Editing a minibinder against Brevibacterium 8-oxo-dGTP diphosphatase

The target, 8-oxo-dGTP diphosphatase from Brevibacterium: MSTSIRVVGAVIHRERQVLACRRKPEKSAGGRWEFPGGKVELGEDPRVALARELKEELGLTDAVVGDLVTREVTPVGTNNIDLACYWVTTSADISSSTDHDAFQWLAPEEFATVTWAKPDLPALRTIEQNGFPVEGQS

The starting design, a 91-residue minibinder: SILAPLLRKVEDAKAEYLIKKRQAEEAARRANAANEEQARRADARSLDALLDFARASMQLEDEIDTEERRARVNGGYVDPAYRRRLQELPQ

The two are predicted to dock like this:
Amino acid sequence: MSTSIRVVGAVIHRERQVLACRRKPEKSAGGRWEFPGGKVELGEDPRVALARELKEELGLTDAVVGDLVTREVTPVGTNNIDLACYWVTTSADISSSTDHDAFQWLAPEEFATVTWAKPDLPALRTIEQNGFPVEGQS
Amino acid sequence: SILAPLLRKVEDAKAEYLIKKRQAEEAARRANAANEEQARRADARSLDALLDFARASMQLEDEIDTEERRARVNGGYVDPAYRRRLQELPQ
């Protein structure tokens, strides 16, 4: 039986753009772009885990975790990355990260201008198909 | 080539995960109210190591795919042992 790693990711959005973050080149999968986030710890609610990871990685203390965008499993050898992506809003400026060295706000027509990590692709497709939350419906 | 260092990185990440996993299991067996935070931190370190192992595995797989595409176009050779070892590592 393969090992499944529960991960959460933040689709931080403003003005119909999402924040893409490039992993530092010295990190595993360095140079790939992703939604920021991290692991869900034992017994931890996924939305709580996401808020915690955003505080740890990006220093965000005002992040609001909204509805699920997608949840998909990506096989990697005999491991599986079970990534759940959520809509997130914040008023903070995002300019530094423990894991990332670049940030770019991308509209859906710009998603292909960077190389995304494989597990994040389903969320990109969902955003391209379904668009963004209507204001007030988060 | 770039594949051998990447495979070593994957092997090292797996070894680190196994160490952290054993430490987390021991901490969980010893957990009580006074040690609960220590057990949580050990578990978190184990999950970090597991994710690092998975990401290193993805990086190696992506590079193998790239080198195989180049070989098909340019007539080169990629040692098939790299893909075999990648597929065997999670055991």

The site combined a nonpolar patch (target Ile5, Val7, Val76, Ile81 and Pro119) with charged residues such as Arg32 and Lys39 and a loop around Ser28. The binder met it mainly with helix 2. All structures and outcomes here were computed, and none was measured in an assay. Each variant was compared with the working design, the best one up to that point.

With L50I, the binder was predicted to engage the target less well. Binder Leu50, on helix 2, had rested against target Thr3 and Ile5, and the variant could not be placed reliably. Isoleucine branches next to the backbone, which may have suited both the helix and this strand surface less well.

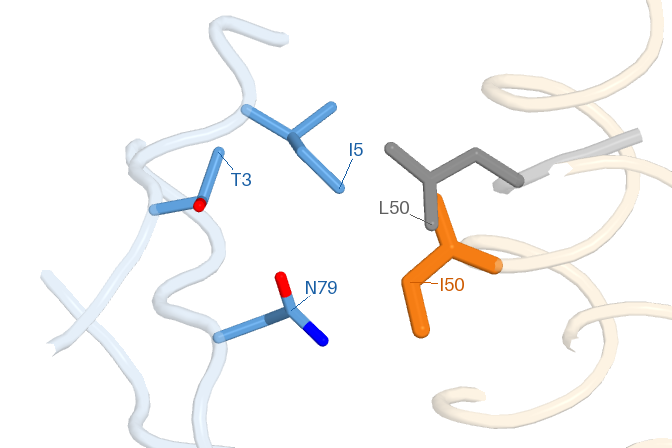
L50I, with the old side chain in gray, the new one in orange and target Thr3, Ile5 and Asn79 in blue. Here and below, any dashes link polar atoms that lie close in one sampled model; the discussion ignores those that don't recur across predictions.

The P90Q variant was about level with the working design in predicted binding. On helix 3, binder Pro90 had touched target Thr78, whereas glutamine lay against Gly77 and made a backbone hydrogen bond to Thr78. One loop contact apparently replaced another, and proline stayed.

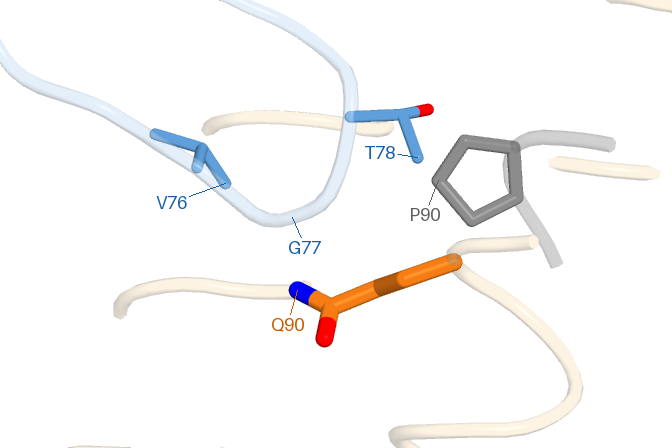
P90Q beside target Val76, Gly77 and Thr78.

The A44W variant was dropped for weaker predicted binding. Binder Ala44, on helix 2, had only grazed target Lys39 and Glu41. Tryptophan left the binding mode uncertain, perhaps because its rigid ring fitted poorly among these charged side chains.

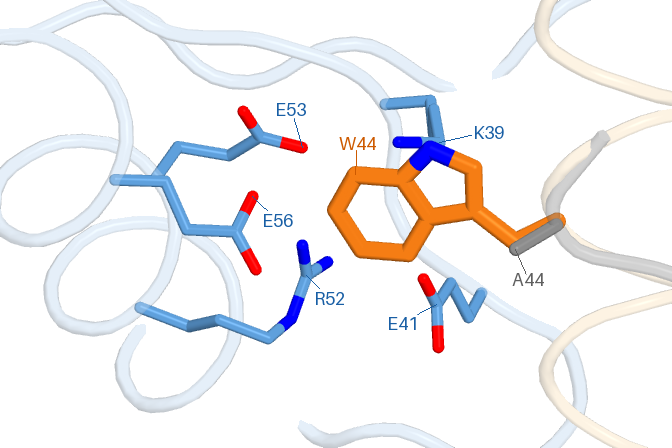
A44W laid onto the earlier design's pose, near target Lys39, Glu41, Arg52, Glu53 and Glu56.

D52V, in helix 2, disfavored binding in the model. Binder Asp52 had made only glancing contact with target Ser28, and valine gave no dependable complex. So faint a contact does not explain the loss by itself.

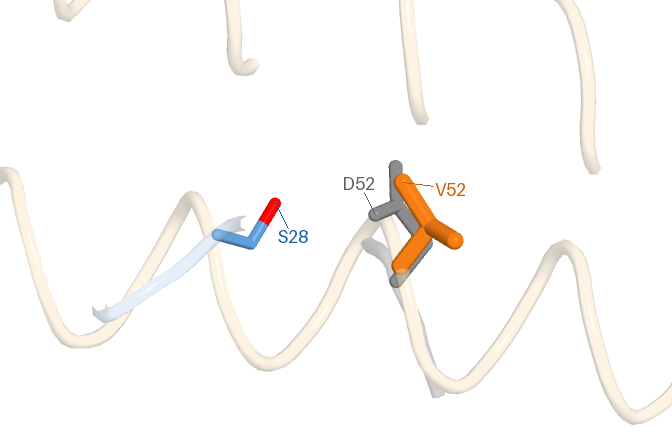
D52V laid onto the earlier design's pose, near target Ser28.

Taking on F53S was expected to impair binding. Binder Phe53, on helix 2, had just brushed target Asn79, and the variant had no well-defined placement. The ring may have supported the binder's own fold, but the target contacts leave the cause open.

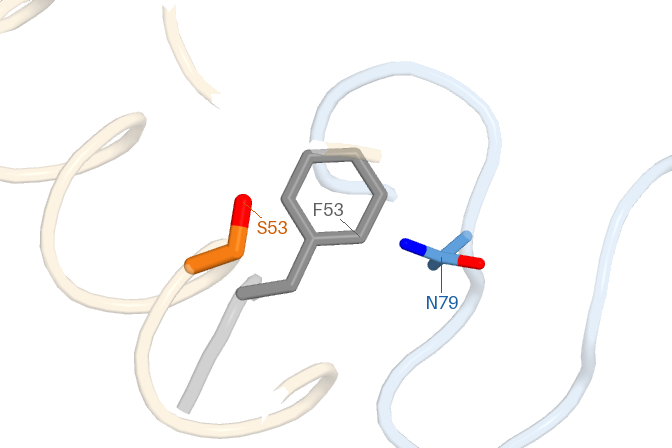
F53S beside target Asn79.

The E61H variant was a weaker predicted binder than the working design. Binder Glu61, on helix 2, had no lasting contact with the target, yet with histidine the complex could not be modelled with confidence. The contacts do not account for this result.

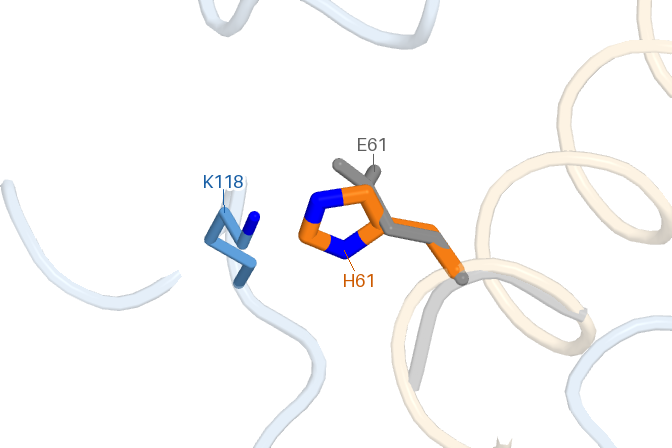
E61H laid onto the earlier design's pose, near target Lys118.

The M58L variant was a keeper, predicted to bind better. Binder Met58, on helix 2, had lain against target Val76, Ile81 and Pro119, and leucine exchanged Ile81 for Thr74. Elsewhere, binder Gln59 gained a hydrogen bond to the backbone of target Gly30, and binder Glu63 a salt bridge to target Arg32. The less flexible leucine may have seated this stretch of helix more snugly.

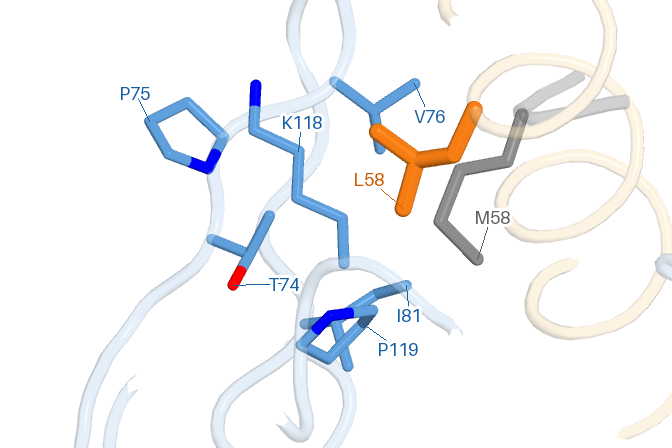
M58L among target Thr74, Val76, Ile81 and Pro119.

L58I, at the same position, strongly disfavored modelled binding. Leucine's contacts with target Thr74, Val76 and Pro119 gave way to an uncertain arrangement. Since methionine and leucine both avoid branching beside the backbone, shape probably mattered here as well as nonpolar character.

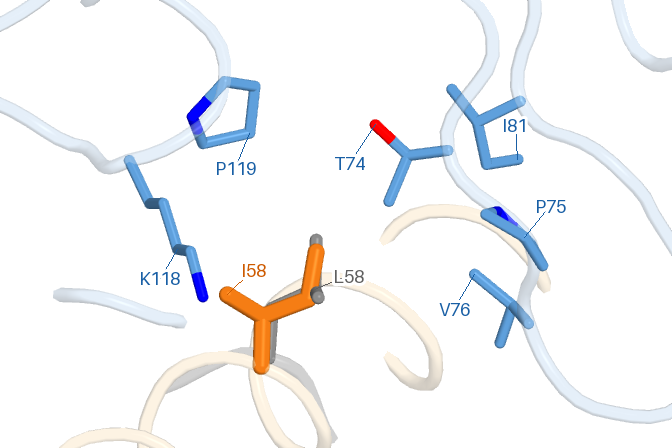
L58I among target Thr74, Val76, Ile81 and Pro119.

With D52L, predicted engagement was greatly impaired. In the working design, binder Asp52 now sat against target Ser28 and hydrogen-bonded to it, while the variant found no convincing placement. Neither valine nor leucine can form that side-chain bond, suggesting that this loop preferred a polar partner.

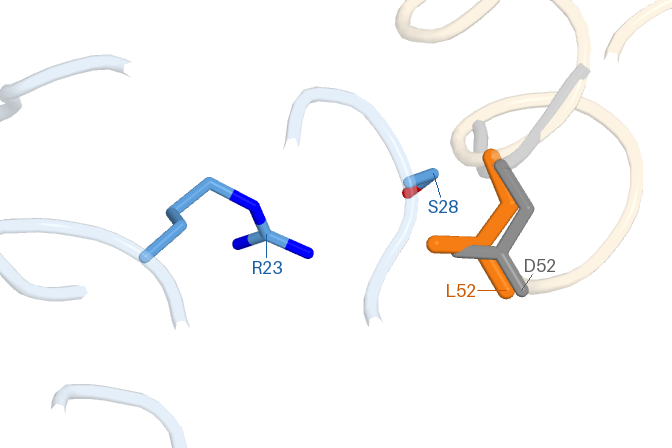
D52L laid onto the earlier design's pose, near target Arg23 and Ser28.

The D48S variant was computed to be a far weaker binder than the working design. Binder Asp48, on helix 2, had leaned on target Lys39 and formed a salt bridge with it. Serine, shorter and uncharged, yielded no reliable complex, plausibly because it could not replace that pairing.

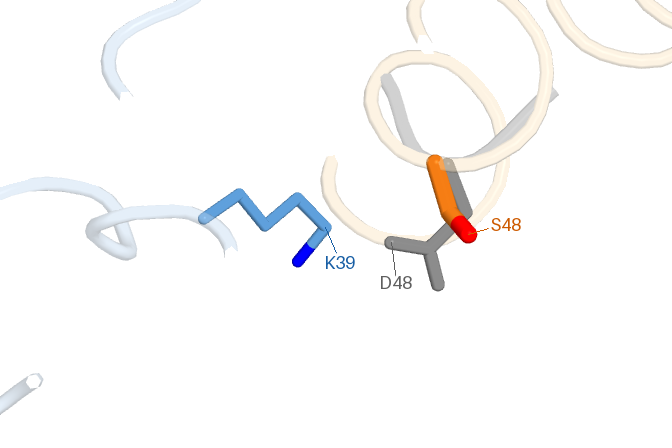
D48S laid onto the earlier design's pose, near target Lys39.

The A44E variant was kept for a large gain in predicted binding. Where alanine had scarcely reached target Lys39, glutamate formed a salt bridge to it and lay along target Glu41. Binder Asp48 lost its close packing against Lys39 but retained its salt bridge. A flexible, polar side chain seemed to suit this charged spot better than small alanine or bulky tryptophan.

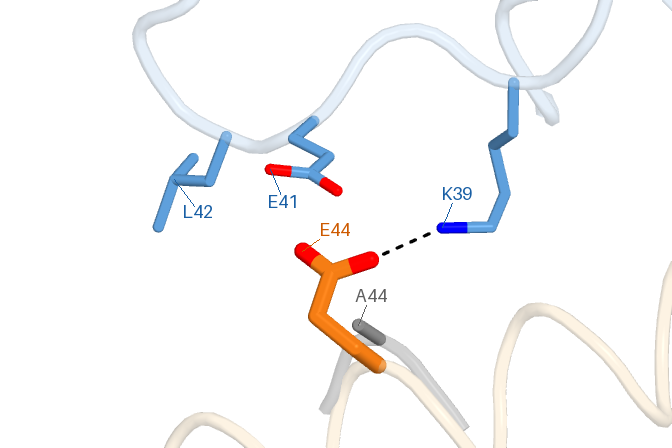
A44E beside target Lys39, Glu41 and Leu42.

L47N, in helix 2, had a roughly neutral influence on computed binding and was not carried forward. Binder Leu47 had pressed against target Lys39, which asparagine hardly reached, and binder Glu44 lost its salt bridge to that lysine. In possible compensation, binder Asp48 settled back against Lys39, and binder Gln59 gained a hydrogen bond to the backbone of target Ala29.

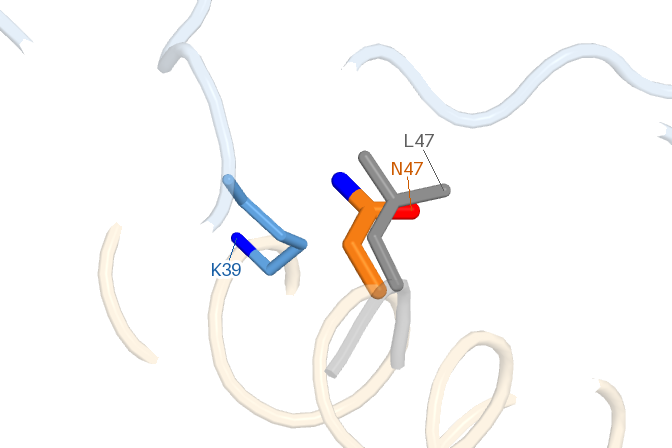
L47N beside target Lys39.

Taking on A54L enhanced predicted engagement, and the edit joined the working design. Binder Ala54, on helix 2, had touched only target Ile81, while leucine also reached Val76 and Asn79. Filling space over this largely nonpolar strand surface probably outweighed the lost contact between binder Pro90 and target Thr78.

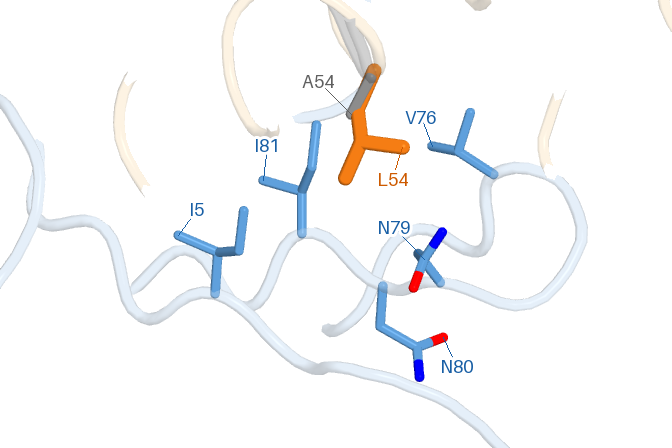
A54L among target Ile5, Val76, Asn79 and Ile81.

The L50M variant was a weaker binder than the working design in the model. Methionine met the same target residues as leucine, Thr3 and Ile5, so the contacts do not explain the difference. Together with the isoleucine result, it suggested a preference for leucine's particular shape.

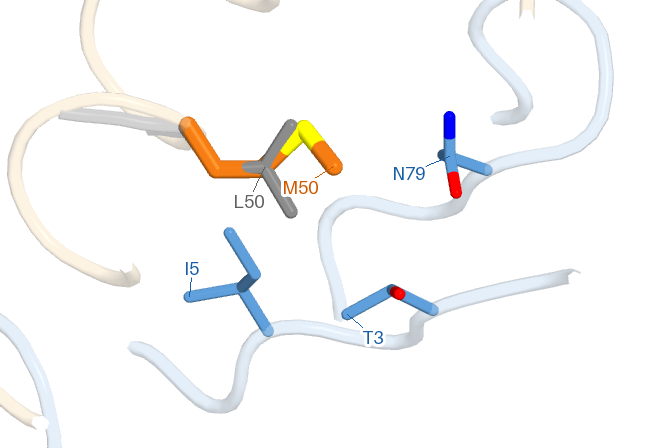
L50M beside target Thr3, Ile5 and Asn79.

The P90L variant was retained, with better predicted binding. Binder Pro90 had by then come to rest on target Gly77, and leucine held that contact while adding Val76. Nonpolar contact with the valine may have supplied what glutamine had not, although glutamine was tried in an earlier working design.

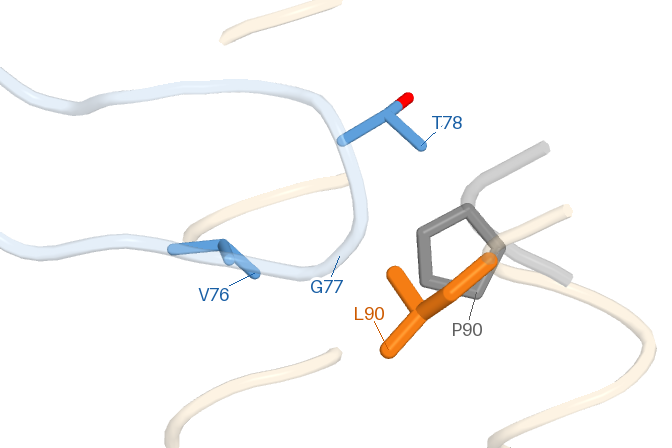
P90L beside target Val76, Gly77 and Thr78.

E44R had little influence on predicted binding, so glutamate stayed. Binder Glu44 had a salt bridge to target Lys39 and a hydrogen bond to the backbone of Leu42, but lay near the like charge of Glu41. Arginine gave up those bonds and that repulsion while still touching Glu41, and binder Leu51 gained contact with target Lys39. Reach and polarity may therefore have mattered more than the sign of the charge.

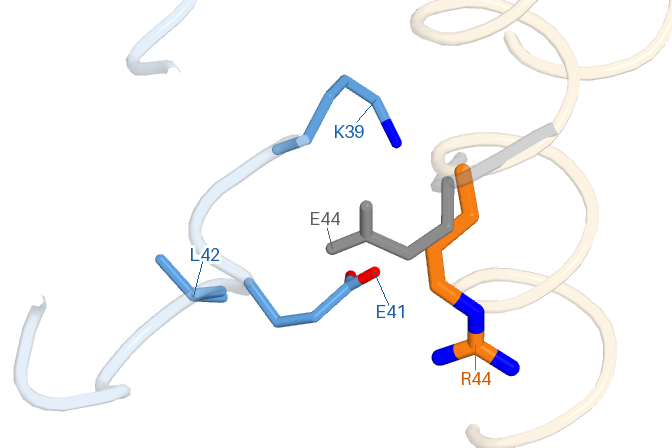
E44R beside target Lys39, Glu41 and Leu42.

The best design overall carried A44E, A54L, M58L and P90L, and was predicted to bind far better than the start, with a confidently modelled interface: SILAPLLRKVEDAKAEYLIKKRQAEEAARRANAANEEQARRADERSLDALLDFLRASLQLEDEIDTEERRARVNGGYVDPAYRRRLQELLQ

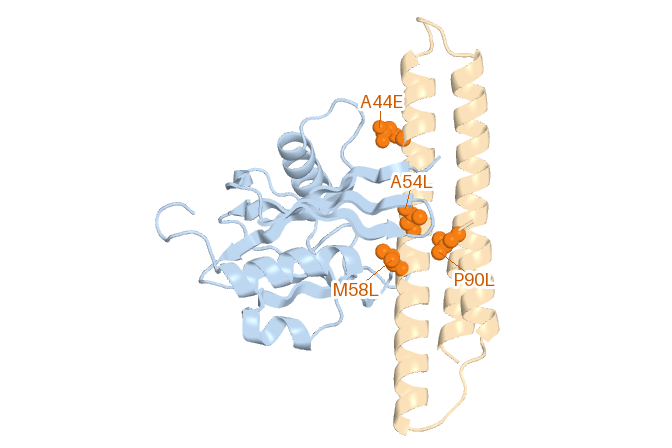
The whole final complex, with the target in pale blue, the binder in pale orange and side chains that differ from the start as orange spheres.

Against this target, the predictions favored a leucine-rich face on helix 2. Binder Leu50, Leu51, Leu54 and Leu58 covered the patch formed by target Ile5, Val7, Val76, Ile81 and Pro119, and binder Leu90 joined them from helix 3 at Val76.

Around that core, they favored polar partners. Binder Asp48 and a long, charged residue at position 44 faced target Lys39 and Glu41, while binder position 47 tolerated leucine or asparagine. Binder Asp52 and Gln59 hydrogen-bonded to the target loop at Ser28 and Gly30, and binder Asp62 and Glu63 paired with target Arg32, though positions 51, 59, 62 and 63 were never varied. The binder edits to avoid, according to the predictions, were isoleucine at 50 or 58, methionine in place of either leucine, nonpolar residues at 52, tryptophan at 44, serine at 48 or 53, and histidine at 61.